# Designing a minibinder against ApaG

The target is ApaG, a small bacterial protein built mainly of β-strands. Its binding site spans several of those strands, the adjoining loops and a short helix, mixing hydrophobic and polar side chains.

Target sequence: MINAPRVCVQIQSFYVESQSEPDEERFVFAYTVTVRNLGRHEVQLLGRYWLITNGNGRQTEVQGEGVVGEQPIIEPGGEFQYTSGAVMETPLGTMEGHYHMVDHQSKAFQVPIPVFRLAIPSLIH

Starting binder, 84 residues: EEEIKLNLTGGNPEVLKKAFEVLKKAYPKYMPKEEFEKYKKEFLKYYKNAEDSPEAREAAKNVLISLFIAILLRLYKGGKDFPR

All structures and binding effects described here, however plausible, are computed and not measured. Each round compares a variant with the reference, the best design so far, and its changes are carried forward only if it becomes the new reference.

## The binder's N-terminal loop region

Round 1. Is the glutamate 3 to proline variant worth pursuing for binding?

Result: Not for binding, which is predicted to stay about the same. The binder's Glu3 only grazes the target's loop residues Val68 and Gly69, and proline makes no lasting contact here, so there seems little to lose or gain.

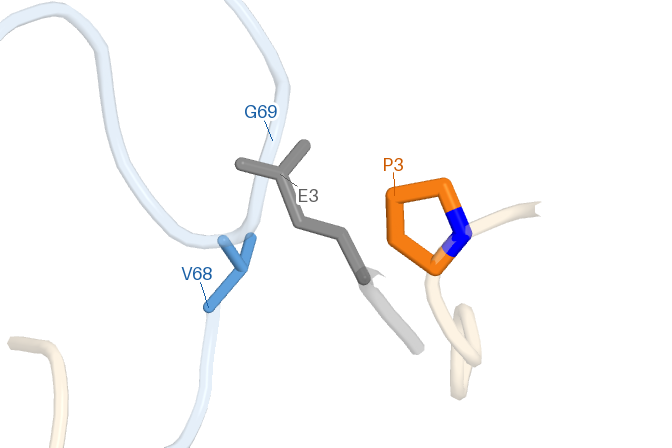
Glutamate 3 to proline, with the old side chain in gray, the new one in orange and the target's Val68 and Gly69 in blue. In every panel, a dashed line is a polar contact in that particular model; the text goes by what most predictions agree on, which may be fewer bonds.

Round 2. Is threonine 9 to glutamine harmful or helpful to the complex?

Result: Helpful, by prediction. Threonine hardly reaches the target's strand residues Glu79 and Gln81, whereas glutamine rests against both and hydrogen bonds to Glu79. The longer polar side chain may account for the gain in this particular design, which becomes the reference.

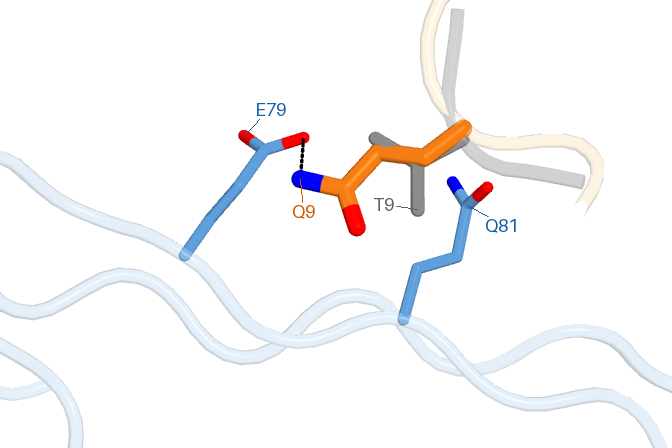
Threonine 9 to glutamine, beside the target's Glu79 and Gln81.

## The binder's helices

Round 3. Is the effect of tyrosine 39 to histidine on affinity positive, negative or null?

Result: Roughly null, as modelled. From helix 2, the binder's Tyr39 hydrogen bonds to Ser18 and Gln19 in the target's short helix. The shorter histidine only brushes them, which suggests that these bonds add little net stability here.

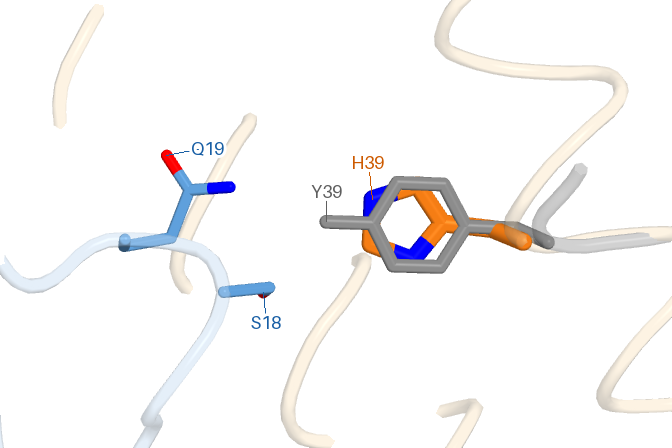
Tyrosine 39 to histidine, beside the target's Ser18 and Gln19.

Round 4. Does serine 66 to arginine give better affinity than the reference has?

Result: No, predicted affinity is poorer. Serine, in binder helix 3, lightly touches the target's Phe14, Val16 and Ser18, and arginine keeps only faint contact with the first two. A long, charged side chain probably fits badly beside these hydrophobic residues, though the contacts show no clear cause.

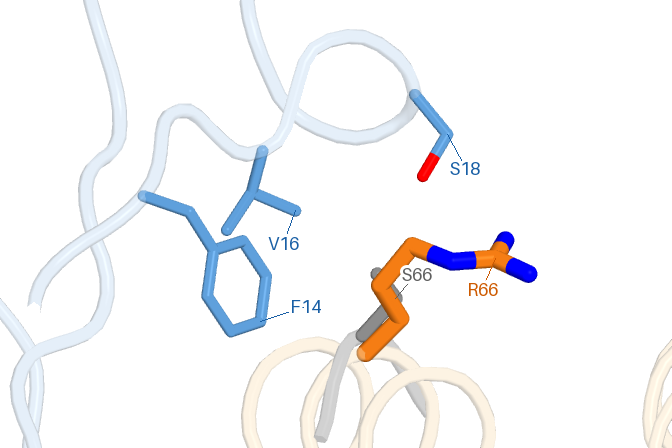
Serine 66 to arginine, near the target's Phe14, Val16 and Ser18.

## The C-terminal tail and the helix before it

Round 5. Is binding preserved in the glycine 78 to asparagine variant?

Result: Yes, it is expected to be essentially preserved. Either residue sits in the binder's tail at the fringe of the target's Arg26 and Val87. There appears to be room for an amide, but no firm partner for it.

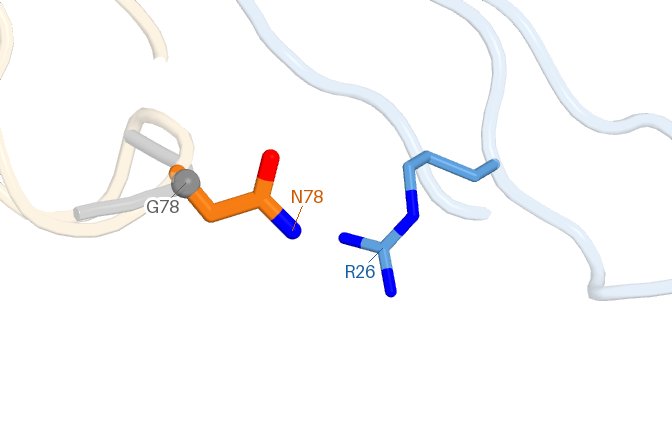
Glycine 78 to asparagine, near the target's Arg26.

Round 6. Is the phenylalanine 82 to histidine variant a weaker or stronger partner for the target?

Result: Far weaker, according to the prediction. The binder's Phe82 lies against the target's Gly85 and Ala86, small residues that leave space for a ring on the strand. With histidine, the binder cannot be placed reliably. The smaller, more polar ring is probably a poor cover for this patch.

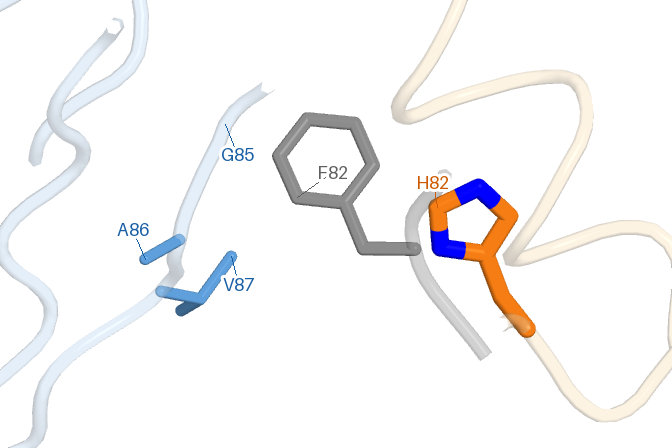
Phenylalanine 82 to histidine, with the variant laid onto the earlier design's pose by the target's Gly85, Ala86 and Val87.

Round 7. Is the alanine 70 to isoleucine variant worth pursuing?

Result: No, it is predicted to bind far worse. Alanine, in binder helix 3, sits against the target's Gln19, and the isoleucine variant has no convincing bound arrangement. A bulky, branched side chain likely cannot fit where the two helices approach.

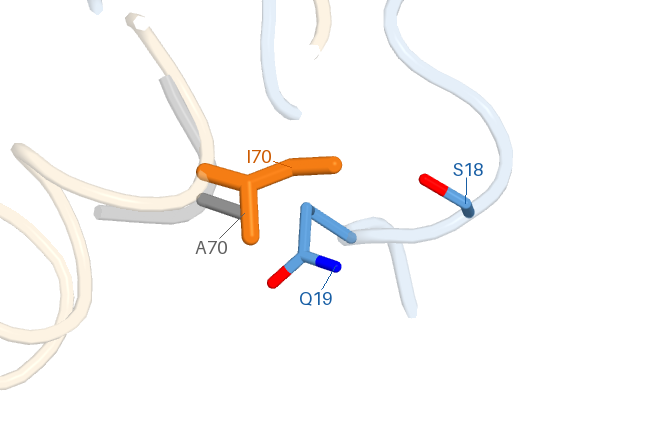
Alanine 70 to isoleucine, by the target's Ser18 and Gln19.

Round 8. Does proline 83 to glutamine harm or help the complex?

Result: It harms the modelled complex. The binder's Pro83 has a backbone hydrogen bond with the target's Ser84. Glutamine instead meets the target's Ile52 and Ala86 and bonds to the backbone of Val87. Binder Phe82 takes over the bond to Ser84, while binder Asn62 loses contact with target Phe14. Proline's rigid ring may hold the tail in a shape that better suits the whole interface.

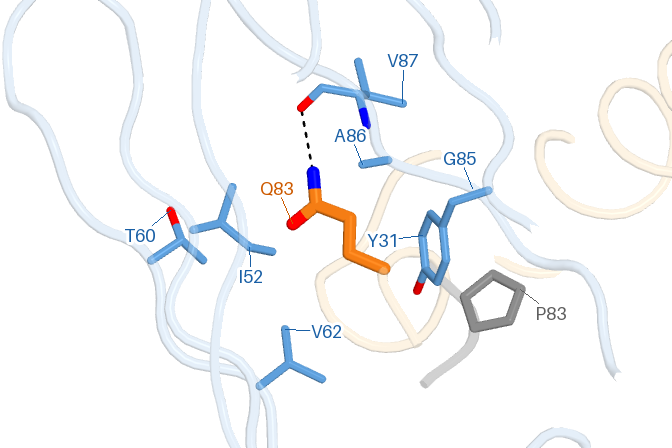
Proline 83 to glutamine, with the old binder laid onto the new pose near the target's Ile52, Ala86 and Val87.

## Across the loops and helix 3

Round 9. Is the joint effect of glutamate 3 to glycine, glutamine 9 to tyrosine and isoleucine 69 to tryptophan positive, negative or null?

Result: Strongly negative for predicted affinity. In the reference, binder Glu3 is peripheral, Gln9 bonds to target Glu79, and binder Ile69 nestles against target Val16 and Ala30. The variant has no dependable placement. Tryptophan may overfill that small hydrophobic patch, but the three changes cannot be separated.

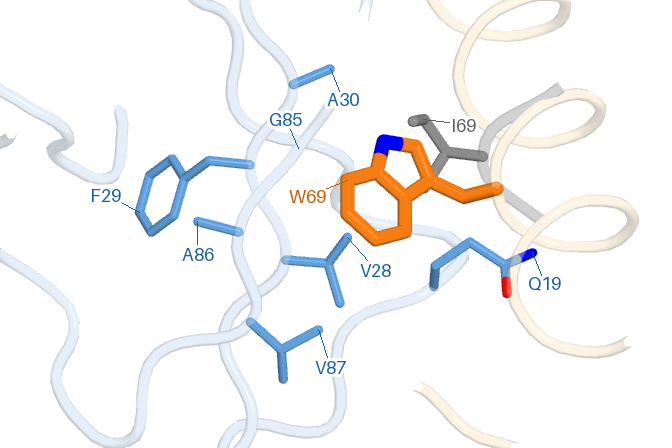
Isoleucine 69 to tryptophan, among target residues including Gln19, Val28 and Ala30.

Round 10. Do lysine 61 to phenylalanine, arginine 74 to asparagine and phenylalanine 82 to leucine give better affinity than the reference has?

Result: No, computed affinity is far poorer. The binder's Lys61 and Arg74 only skim the target's Gln12 and Gln19, respectively, while its Phe82 covers target Gly85 and Ala86. How the variant would sit is uncertain. Losing the flat ring is a plausible cause, consistent with round 6, but the helix changes could also contribute.

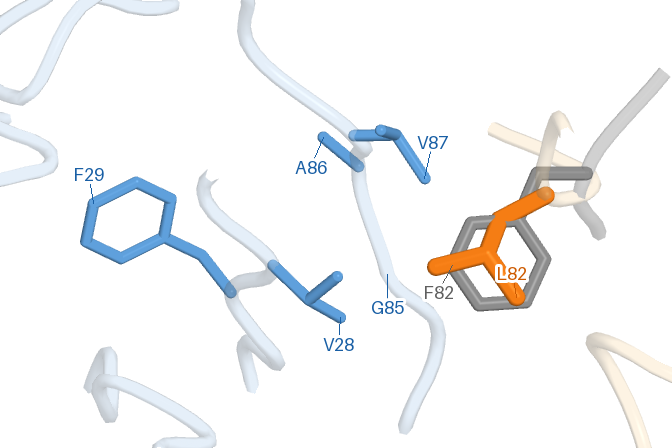
Phenylalanine 82 to leucine, among target residues including Gly85, Ala86 and Val87.

Round 11. Is binding preserved with glutamine 9 to lysine, glycine 78 to asparagine and arginine 84 to glutamine?

Result: Yes, predicted binding is essentially preserved. Binder Lys9 stays against target Glu79 without the hydrogen bond, perhaps compensated by their opposite charges. Binder Asn78 has no lasting contact. Position 84 trades light contacts around target Arg48 and Val67 for others around Tyr31 and Trp50, and binder Pro83 loses its backbone bond to target Ser84. These effects may be small or may cancel.

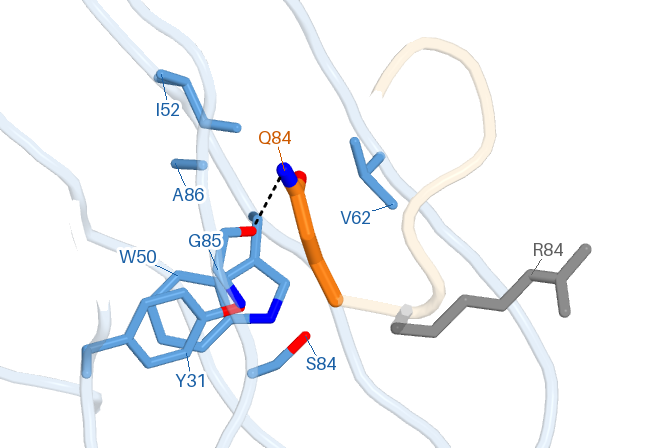
Arginine 84 to glutamine, near target residues including Tyr31, Trp50 and Ile52.

Round 12. Is the alanine 70 to glycine variant a weaker or stronger partner?

Result: Far stronger, by prediction. Without the methyl group, position 70 scarcely touches the target's Gln19, but the binder's Glu35 and Arg74 both gain hydrogen bonds to that residue, and its Tyr39 settles against target Ser18. Glycine usually costs a helix some stability, yet here the extra room seems to let the surrounding side chains engage. This variant becomes the reference.

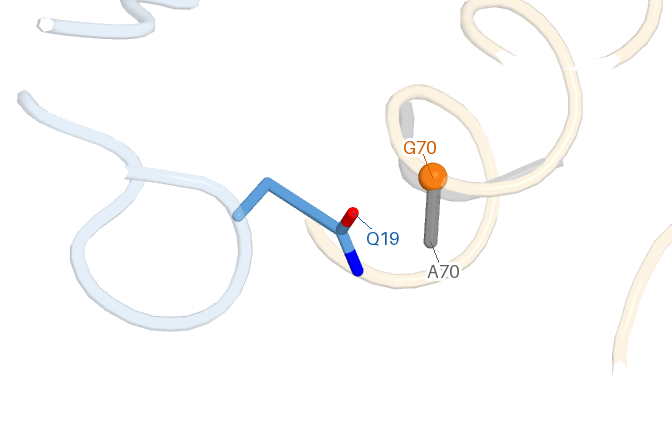
Alanine 70 to glycine, facing the target's Gln19.

## Around the target's Val68 and Gly69

Round 13. Is the glutamate 3 to aspartate variant worth pursuing?

Result: Not for binding, which is computed to be about unchanged. Glutamate only brushes the target's Gly69, and the shorter aspartate keeps the charge but makes no persistent contact. Neither acid appears to contribute much.

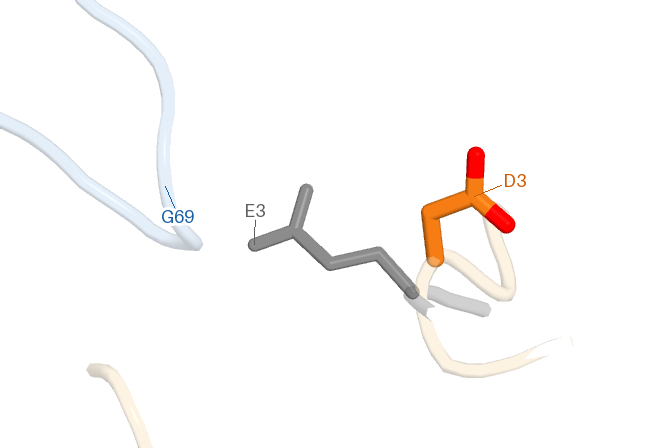
Glutamate 3 to aspartate, near the target's Gly69.

Round 14. Are glutamate 3 to proline, isoleucine 4 to proline and phenylalanine 68 to tyrosine together harmful or helpful?

Result: Helpful to the predicted complex. Binder Pro3 now rests on target Val68 and Gly69, while position 4 still has no steady contact. Binder Tyr68 lies against target Thr83, as phenylalanine does in the reference. Elsewhere, binder Leu72 reaches target Val68, and binder Pro83 gains contact with target Tyr31 and a backbone hydrogen bond to Arg48.

Adjacent prolines may stiffen the loop in a useful shape. However, Pro3 alone is neutral in the earlier design of round 1, and no single change can take the credit. All three pass into the new reference.

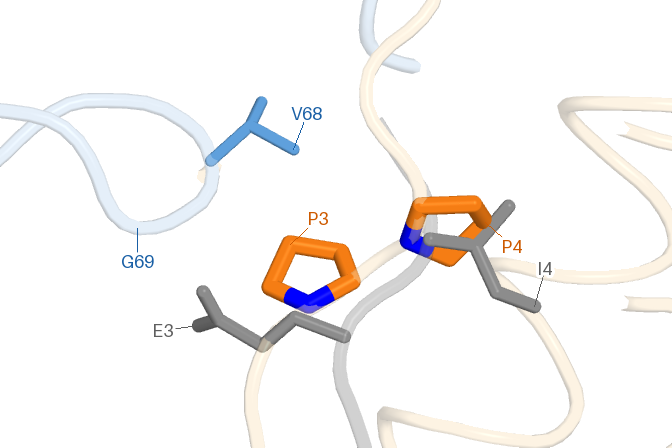
Glutamate 3 to proline and isoleucine 4 to proline, by the target's Val68 and Gly69.

Round 15. Is the joint effect of proline 3 to tyrosine, arginine 74 to threonine and glycine 79 to valine positive, negative or null?

Result: Strongly negative for modelled affinity. Tyrosine keeps the contacts with target Val68 and Gly69, but threonine loses the hydrogen bond to target Gln19, and valine loses a light touch on target Val87.

Other contacts shift too. Binder Asp81 gains a salt bridge and a backbone bond with target Arg48, and binder Pro83 trades target Trp50 for Ala86. The binder's Phe82 and Leu72 part from the target's Ala86 and Val68, respectively. The lost bond and hydrophobic contacts may outweigh the gains, though no one change is isolated.

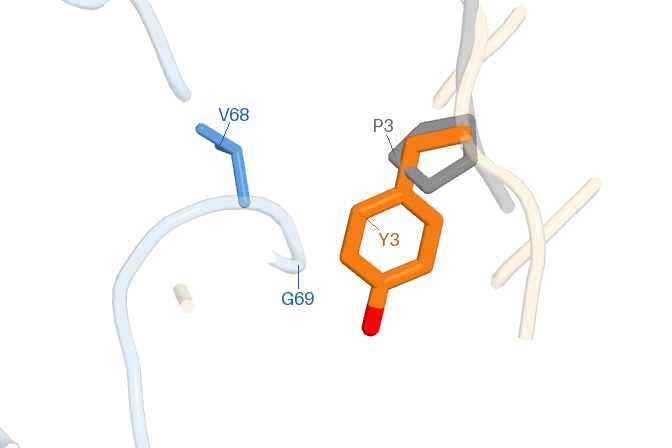
Proline 3 to tyrosine, by the target's Val68 and Gly69.

## The target's polar patches

Round 16. Does glutamine 9 to threonine give better affinity than the reference has?

Result: No, predicted affinity is about equal. Threonine gives up the hydrogen bond to target Glu79 and most of the contact with Gln81. Since this reverses round 2 at no clear cost, glutamine's advantage seems to depend on the rest of the binder. The reference keeps Gln9.

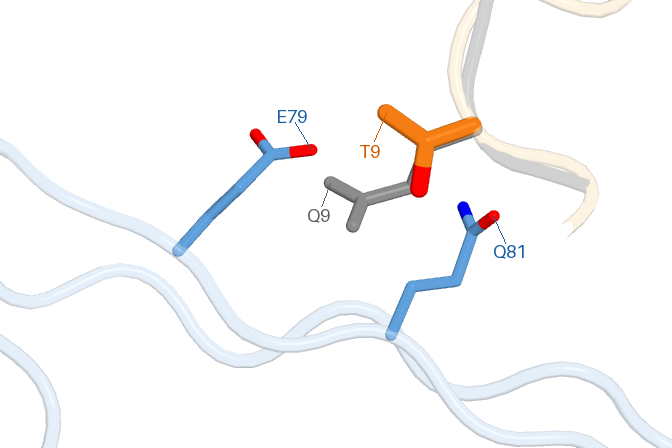
Glutamine 9 to threonine, beside the target's Glu79 and Gln81.

Round 17. Is binding preserved in the glycine 70 to serine variant?

Result: No, it is predicted to fall sharply. Serine presses against target Gln19, and binder Glu35 loses its hydrogen bond to that residue. The binder's Tyr39 and Pro3 also lose their close fit with the target's Ser18 and Gly69, respectively. Taken with alanine and isoleucine, this suggests that even a small side chain here gets in the way.

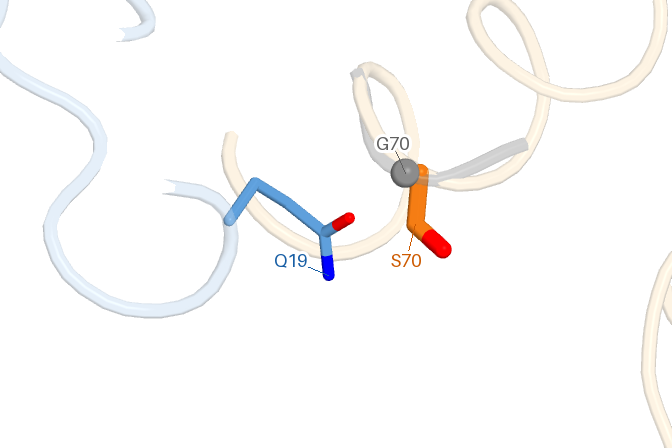
Glycine 70 to serine, facing the target's Gln19.

## The whole interface

The best design is the reference from round 14, predicted to bind far better than the start. It differs from the start by carrying Pro3, Pro4, Gln9, Tyr68 and Gly70.

Final sequence: EEPPKLNLQGGNPEVLKKAFEVLKKAYPKYMPKEEFEKYKKEFLKYYKNAEDSPEAREAAKNVLISLYIGILLRLYKGGKDFPR

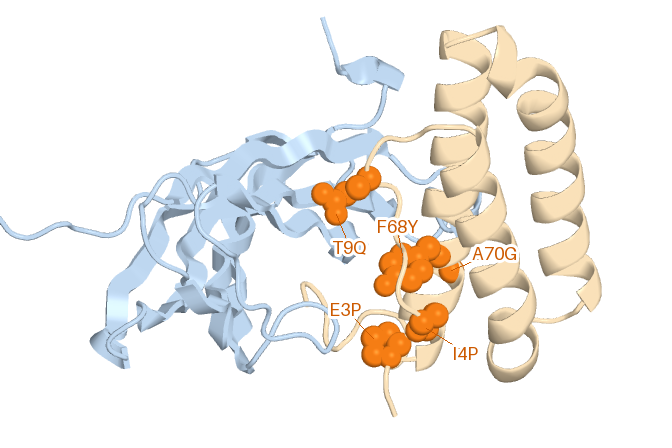
The final complex, with the target in pale blue, the binder in pale orange and the side chains that differ from the start as orange spheres.

What does ApaG want from a binder? Opposite the target's Gln19, the predictions favor glycine at binder position 70, surrounded by hydrogen-bonding partners at Glu35, Arg74 and Tyr39, although histidine is tolerated at 39 in an earlier design. In the tail, they favor phenylalanine at 82 over target Gly85 and Ala86, and proline at 83 against the target's hydrophobic Tyr31, Trp50, Ile52, Val62 and Met95.

The favored design also presents a largely hydrophobic face on helix 3, where Ile65, Tyr68, Ile69, Leu72 and Leu73 meet the target's Phe14, Thr83, Ala30, Val68 and Val28, respectively. Pro3, Pro4 and Tyr68 are supported only as a set, and binder positions 3, 9 and 78 accept some variation.

The predictions disfavor every side chain tried at binder position 70 relative to glycine, as well as arginine at 66, histidine at 82 and glutamine at 83. With less certainty, because each comes with other changes, they also argue against tryptophan at 69, leucine at 82 and shortening Arg74.